The target is an acyl carrier protein from Hyphomicrobiales, a member of the family that carries growing acyl chains during fatty acid synthesis. The site is a largely helical surface, with an exposed hydrophobic patch beside several acidic side chains and a connecting loop. The binder is a nanobody.

Target sequence: MNVREAVEDAMRQVFPSFTGPVPNELSAADVPGWDSFAHVRLMFEIESRLGCEIDVTQTYEFQDVGELMTHLAGLKHG

Starting nanobody: QVQLVESGGGLVQAGGSLRLSCAASGFTSSILRVAWYRQAPGKEREWVAAITFLEDTLRYADSVKGRFTISRDNAKNTVYLQMNSLKPEDTAVYYCNVAVMISERVVERYWGQGTQVTVSA

Predicted structure:
Amino acid sequence: MNVREAVEDAMRQVFPSFTGPVPNELSAADVPGWDSFAHVRLMFEIESRLGCEIDVTQTYEFQDVGELMTHLAGLKHG
Amino acid sequence: QVQLVESGGGLVQAGGSLRLSCAASGFTSSILRVAWYRQAPGKEREWVAAITFLEDTLRYADSVKGRFTISRDNAKNTVYLQMNSLKPEDTAVYYCNVAVMISERVVERYWGQGTQVTVSA
Repeated sequence: MNVREAVEDAMRQVFPSFTGPVPNELSAADVPGWDSFAHVRLMFEIESRLGCEIDVTQTYEFQDVGELMTHLAGLKHG
Repeated sequence: QVQLVESGGGLVQAGGSLRLSCAASGFTSSILRVAWYRQAPGKEREWVAAITFLEDTLRYADSVKGRFTISRDNAKNTVYLQMNSLKPEDTAVYYCNVAVMISERVVERYWGQGTQVTVSA
């Protein structure tokens, strides 16, 4: 499963009422219910799909899904 | 003081079973997730299974699906990994990893010392 697939699939799991597209510019402000705990749930769902350890605290600093995916790509290949 | 103690490892024949325990103590903040990882000699540590505490969501690596089951006992603050149909390739040190929300937007992870699982042919 590639990074974009993992993020999109995890988002559908964590935010079931969000049915829109997941462009790189999508931020937490665009998704109802994306609070601090939902963010943690999202990172753990992504972690399970990619099989890597994510530093959840660091991921709060990303402005959008594009920054998140760039970071995750570094973990998967690094 | 936070402590994680894994137990239940040992030597077992292929096809056999073991149950690992991860006993957590000293946590004053909410545990978010417990995960099991394993590391075989000369290999990188790999994720095996996880349980979230908010939703009791269970996740498994493909290599262990149908053979391993993760569960928890909140009264004892303990997470279990039931390992059935063990194979020699399951031989590794198994580590418990606990994620805790220590403040808003700060998540820390704690590792146990590991427990050895050896599966002989």

Residues are numbered sequentially along each chain, not by an antibody scheme. Every structure and every effect on binding described here comes from computation, not measurement.

At the start, the nanobody's Leu32, Leu54, Ala99 and Met101 cover the patch formed by target Phe37, Val40 and Phe44, while several of its arginines pair with target Glu45, Glu47 and Glu53. This sequence is our baseline until a design improves on it.

What happens with Val106Asp, which puts a negative charge in the nanobody's CDR3 loop?

Prediction: The design is far less likely to bind. Val106 only grazes target Thr57, yet with aspartate the model finds no reliable placement for the nanobody. So faint a contact does not explain so large a loss.

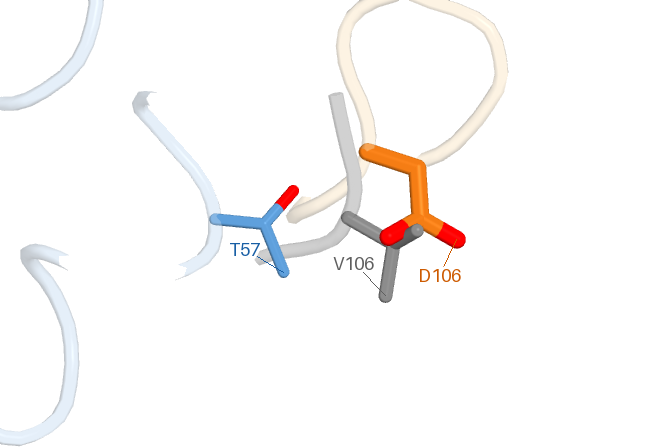
Val106Asp beside target Thr57, with the old side chain in gray, the new one in orange and the target in blue. Only one of the repeated predictions is pictured each time, with dashes for its possible hydrogen bonds; a bond that most other predictions lack is treated as absent in the text.

How about a smaller, uncharged side chain there, Val106Ala?

Prediction: By the model, binding is less likely than for the baseline. Alanine trims away the branches of the valine that brushes target Thr57, and the arrangement of the complex becomes uncertain. The penalty is milder than with aspartate, perhaps because alanine stays nonpolar.

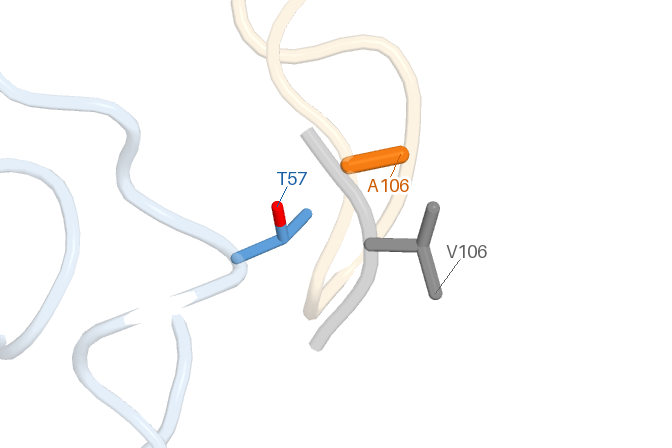
Val106Ala, shown with target Thr57.

And an aromatic ring, Val106Tyr?

Prediction: This one is much less likely to bind, and no trustworthy structure shows what becomes of the light contact with target Thr57. Since charged, smaller and larger replacements all lose, valine's branched shape may support the conformation of CDR3 itself. Val106 stays.

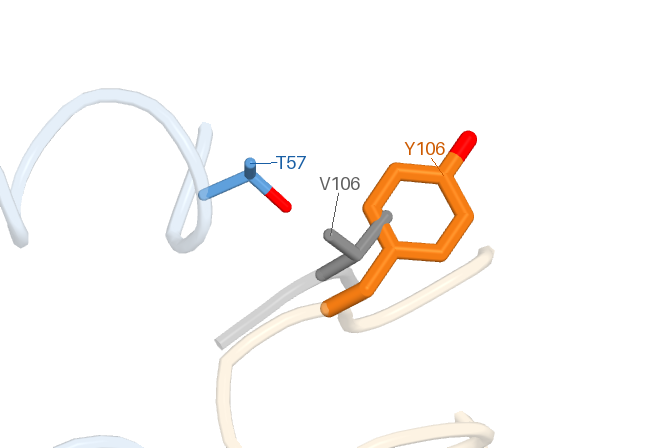
Val106Tyr next to target Thr57.

What does exchanging one positive side chain for another do in CDR1, as in Arg33Lys?

Prediction: The design is about as likely to bind as the baseline. Lysine preserves arginine's contact with target Phe44 and its salt bridge to Glu47, but not its hydrogen bonds to target Ser48 and the Phe44 backbone. Elsewhere, binder Tyr37 loses its hydrogen bond to target Glu47, while binder Glu104 gains one to target Ser36. These changes appear to balance, and the mutation is not adopted.

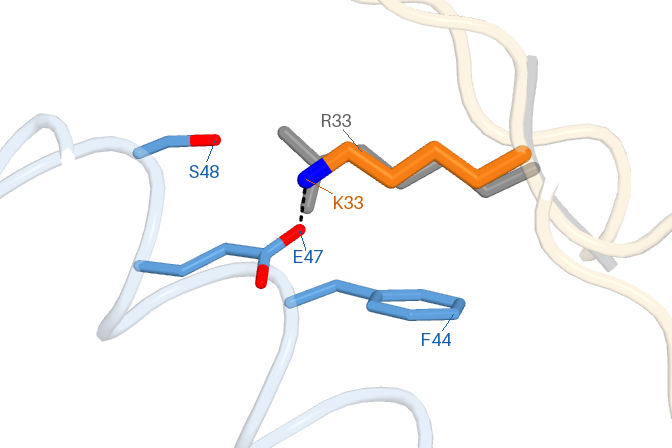
Arg33Lys among target Phe44, Glu47 and Ser48.

Suppose we add a hydroxyl in CDR3 with Ala99Ser: what follows?

Prediction: The model rates it more likely to bind. Serine rests against target Phe44 just as alanine does, so the differences lie elsewhere. Binder Thr52 now reaches that ring, and binder Glu104 touches and hydrogen-bonds to target Ser36. In exchange, binder Arg33 loses its bond to the target's Phe44 backbone, and binder Arg45 its salt bridge to target Glu53. The benefit may come from a small resettling of the interface. Ala99Ser enters the baseline.

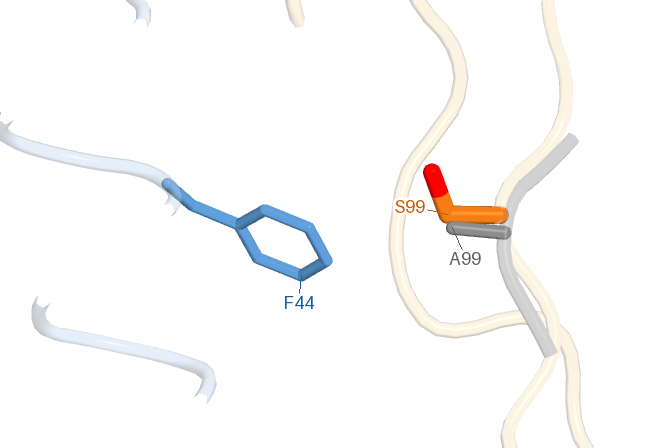
Ala99Ser against target Phe44.

What if a CDR3 charge is reversed, with Glu104Lys?

Prediction: The modelled likelihood of binding is essentially unchanged. Glutamate lies against target Ser36 and hydrogen-bonds to it, whereas lysine hardly reaches it. That suggests neither this bond nor the negative charge contributes much. The baseline keeps Glu104.

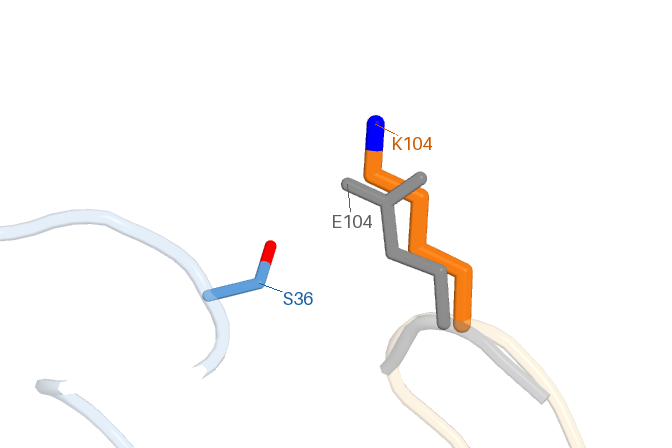
Glu104Lys near target Ser36.

How does Leu32Phe fare in CDR1?

Prediction: Binding becomes far less likely in the model. Leucine sits against target Phe44, and with phenylalanine the nanobody cannot be placed with confidence. Aromatic rings can pack well together, but they need room and a suitable angle, which this spot may not offer.

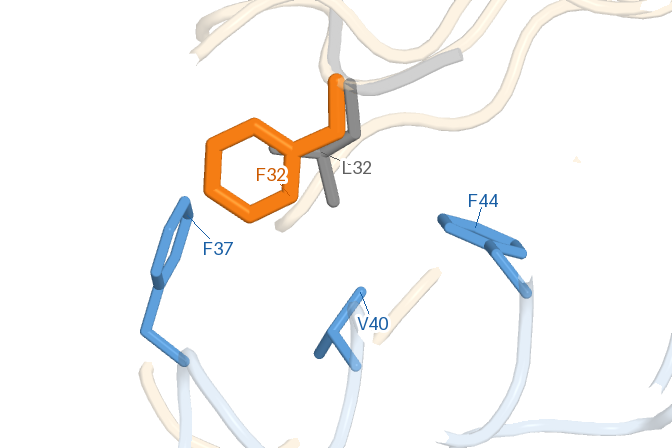
Leu32Phe with target Phe37, Val40 and Phe44.

What comes of two CDR3 mutations together, Glu104His + Arg109Leu?

Prediction: The pair is much less likely to bind, and its docked structure is uncertain. In the baseline, binder Glu104 hydrogen-bonds to target Ser36, while binder Arg109 forms salt bridges with target Glu47 and Glu53 and a hydrogen bond to the Ile54 backbone. A leucine side chain can make none of these bonds. That makes it a plausible cause, though neither mutation is tested alone.

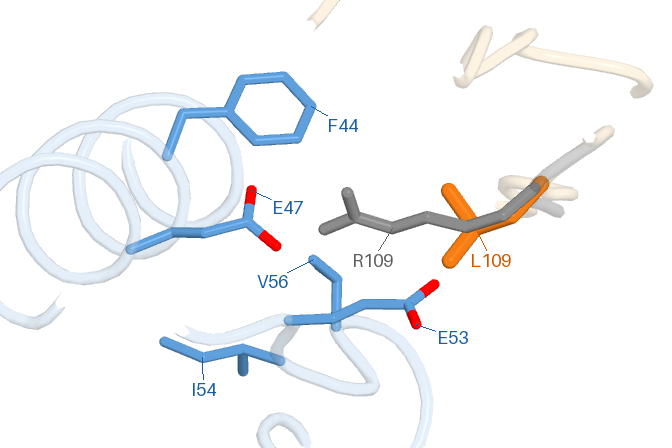
Arg109Leu laid onto the earlier design's pose, with target Phe44, Glu47, Glu53, Ile54 and Val56.

What would you expect from Ser99Asp + Met101Trp, an acid and a large ring in CDR3?

Prediction: This design is more likely to bind, by the model. Aspartate keeps serine's contact with target Phe44. Tryptophan covers target Phe37 and Val40, as methionine does, and extends to Ser36. In the nanobody framework, Tyr37 now touches target Glu53 and Arg45 regains its salt bridge to it. Some contacts go: binder Arg33's hydrogen bond to target Ser48, and the packing of binder Thr52 and Glu104 against target Phe44 and Ser36, respectively. A broad indole plausibly suits the hydrophobic patch, but the credit cannot be divided between the mutations. Both join the baseline.

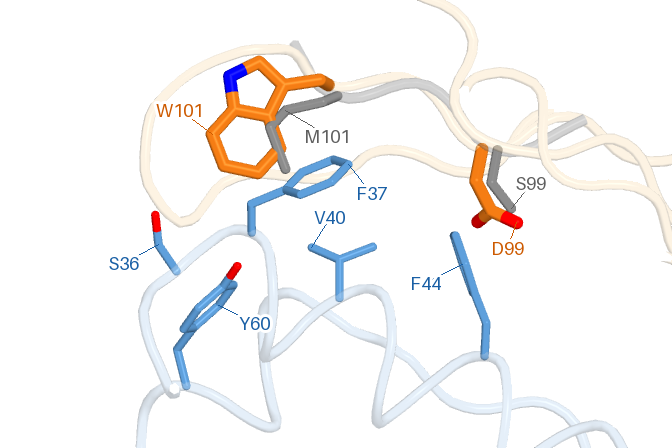
Ser99Asp + Met101Trp with target Ser36, Phe37, Val40, Phe44 and Tyr60.

Where does a shorter, neutral side chain in CDR3, Arg105Asn, take us?

Prediction: It leaves the nanobody far less likely to bind. Arginine lies along target Tyr60 and hydrogen-bonds to its backbone. Asparagine still touches Tyr60 but bonds to target Ser36 instead. Although new contacts appear elsewhere, binder Trp101 leaves target Val40, and binder Val107 loses both its contact with target Val56 and its backbone hydrogen bond to Thr57. The loop seems to shift at the expense of its hold on that side of the site.

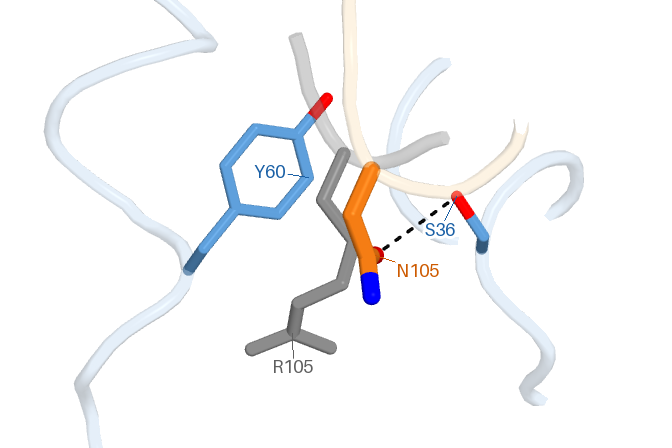
Arg105Asn with target Ser36 and Tyr60.

Back in CDR1, what is the effect of Arg33Tyr?

Prediction: The computed chance of binding falls sharply, and no dependable complex emerges. Arginine both leans on target Phe44 and pairs with Glu47. Tyrosine could in principle meet the ring, but it cannot form the salt bridge that lysine preserves in the earlier design.

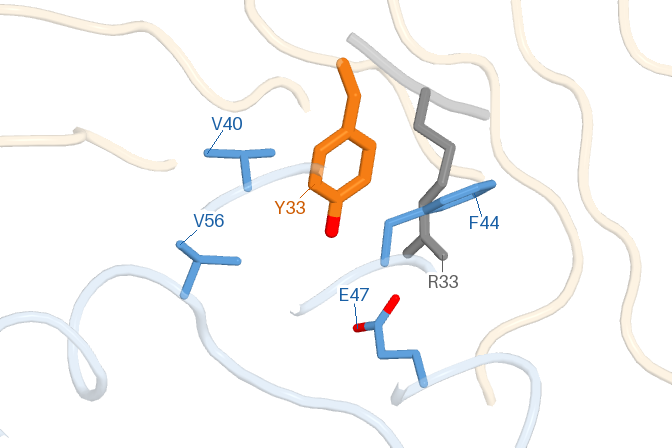
Arg33Tyr amid target Val40, Phe44, Glu47 and Val56.

How does CDR3 respond to Glu104Pro?

Prediction: The design is far less likely to bind. Glutamate's hydrogen bond to target Ser36 gives way to a marginal contact, and binder Val107 again loses its hold on target Val56 and Thr57. Lysine gives up the same Ser36 bond without penalty on an earlier baseline, so the likelier cause is proline's constrained backbone reshaping the loop.

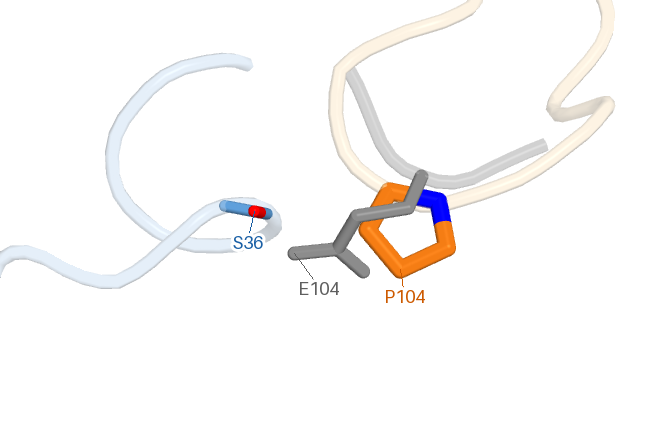
Glu104Pro beside target Ser36.

What about a branched hydrophobic residue next door, Arg105Ile?

Prediction: The model makes binding much less likely and cannot settle on an orientation. Isoleucine's side chain cannot replace arginine's hydrogen bond to the backbone of target Tyr60. Together with the asparagine result, this suggests that the position needs both length and a hydrogen-bond donor.

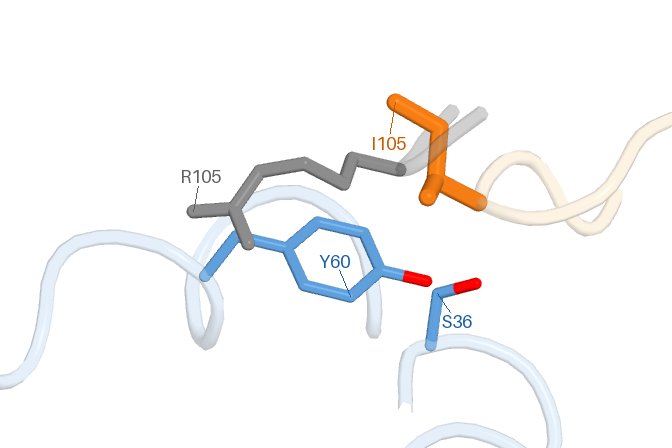
Arg105Ile, shown with target Ser36 and Tyr60.

What does Arg109Tyr do, near the end of CDR3?

Prediction: It is less likely to bind than the baseline. Arginine's salt bridge to target Glu47 goes, and tyrosine instead hydrogen-bonds to target Glu53 and lies across Glu53, Ile54 and Asp55. Binder Tyr37 and Trp47 gain contacts, but binder Leu32 slides from target Phe44 to Val40, binder Asp99 also leaves Phe44, and binder Trp101 leaves Val40. The new contacts apparently do not repay the lost charge and the looser cover of the hydrophobic patch.

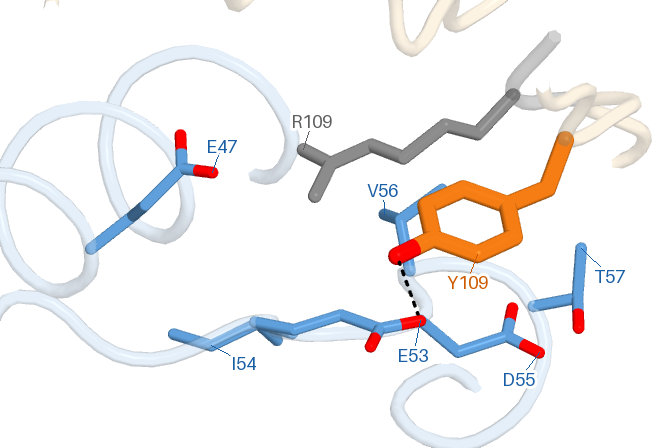
Arg109Tyr with target Glu47 and the stretch from Glu53 to Thr57.

Binder Arg59, in CDR2, sits near both Glu45 and Arg49 of the target, so which way does Arg59Glu go?

Prediction: Binding is far less likely, by the model. Arginine forms a salt bridge with target Glu45 and touches Ser48, despite the like charge of Arg49 nearby. Glutamate hydrogen-bonds to target Ser48 but brings a negative charge up to Glu45. Turning that attraction into repulsion probably outweighs any relief from Arg49.

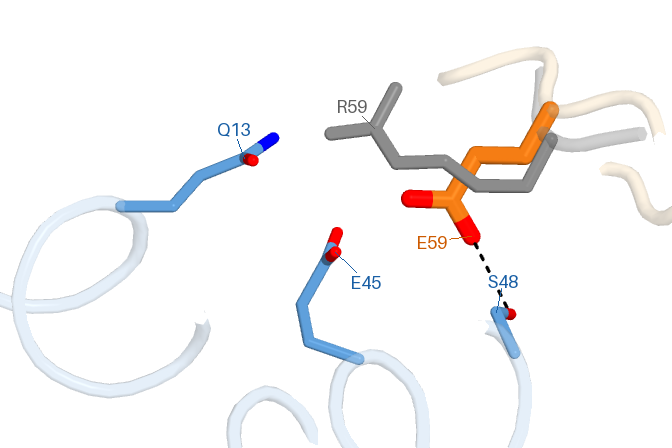
Arg59Glu near target Gln13, Glu45 and Ser48.

What happens when CDR1 and CDR2 change together, in Arg33Lys + Glu55Trp?

Prediction: The combination is much less likely to bind, with no reliable structure to inspect. In the baseline, binder Arg33 meets target Phe44 and Glu47, and binder Glu55 forms a salt bridge with target Arg41. Arg33Lys alone makes little difference in the starting nanobody, so suspicion falls on replacing the acid with a bulky neutral ring. The baseline has changed since then, however, and this remains an inference.

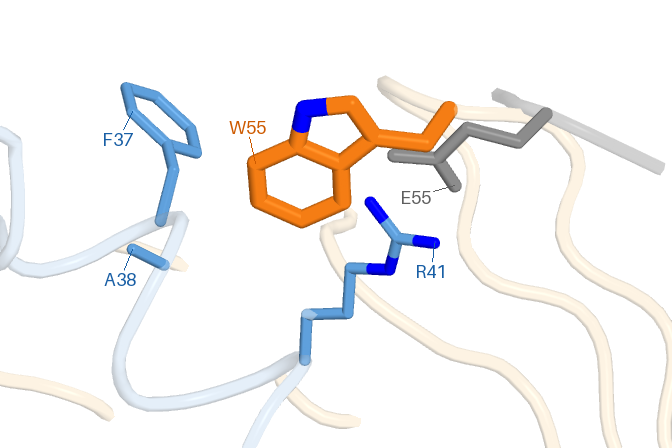
Glu55Trp with target Phe37, Ala38 and Arg41.

How does Arg109Lys, a shorter positive side chain in CDR3, compare?

Prediction: The nanobody becomes more likely to bind. Lysine gives up arginine's salt bridge to target Glu47, lying against Glu53 and hydrogen-bonding to the Ile54 backbone instead. Binder Leu32 gains contact with target Val40, binder Trp47 with target Glu47, and binder Tyr37 bonds to the target's Glu53 backbone. Tyrosine at position 109 brings these same gains elsewhere, but lysine keeps the existing contacts on the hydrophobic patch and stays positive beside an acidic loop, which may explain the difference. Arg109Lys is carried forward.

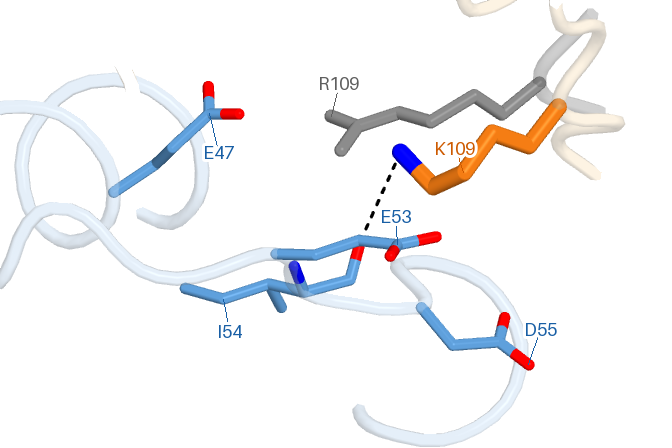
Arg109Lys beside target Glu47, Glu53, Ile54 and Asp55.

And what of Arg33Met, a long but uncharged side chain in CDR1?

Prediction: This design is far less likely to bind, and the model cannot position it convincingly. Methionine might imitate arginine's contact with target Phe44, but not its salt bridge to Glu47. With lysine tolerated and both tyrosine and methionine disfavored, positive charge looks like the key property here.

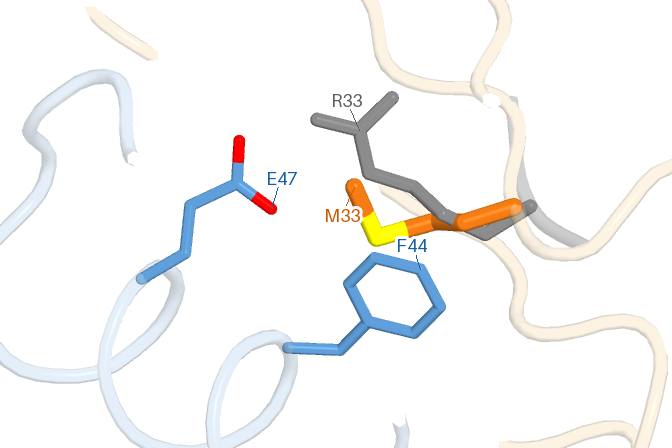
Arg33Met laid onto the earlier design's pose, with target Phe44 and Glu47.

The best design overall carries Ala99Asp + Met101Trp + Arg109Lys, with position 99 reached by way of serine. By the model, it is far more likely to bind than the starting nanobody, and its interface is predicted with confidence.

Final sequence: QVQLVESGGGLVQAGGSLRLSCAASGFTSSILRVAWYRQAPGKEREWVAAITFLEDTLRYADSVKGRFTISRDNAKNTVYLQMNSLKPEDTAVYYCNVDVWISERVVEKYWGQGTQVTVSA

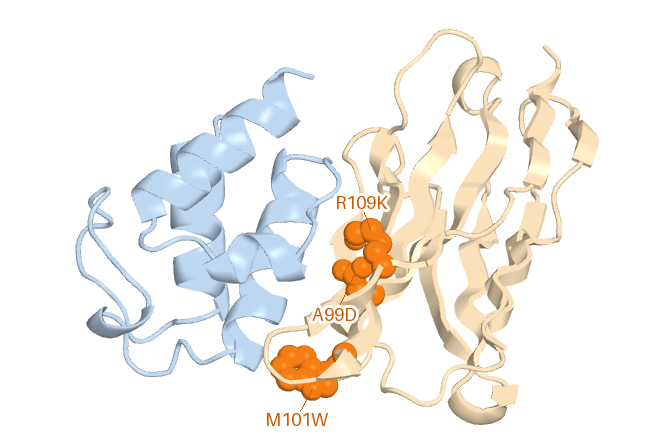
The whole final complex, with the target in pale blue, the binder in pale orange and the side chains that differ from the start as orange spheres.

So what does this target want from a binder? The predictions favor close cover of target Phe37, Val40 and Phe44, supplied by binder Leu32, Leu54 and the pairing of a short Asp99 with a broad Trp101. Around that patch they favor complementary charges: a positive side chain at binder position 33 for target Glu47, arginine at 59 for target Glu45, lysine at 109 beside the target's Glu53 loop, and probably an acid at 55 for target Arg41. The nanobody's framework aromatics Tyr37, Trp47 and Trp111 extend the modelled interface, though none is varied here.

In CDR3, the predictions favor valine at 106, a long arginine at 105 reaching target Tyr60, and Val107 held against target Val56 and Thr57. They disfavor removing the positive charge at binder positions 33, 59, 105 or 109, enlarging Leu32 to phenylalanine, and placing proline at 104. They also caution against assuming that a residue with little target contact is free to change, since it may shape the loop that positions its neighbors.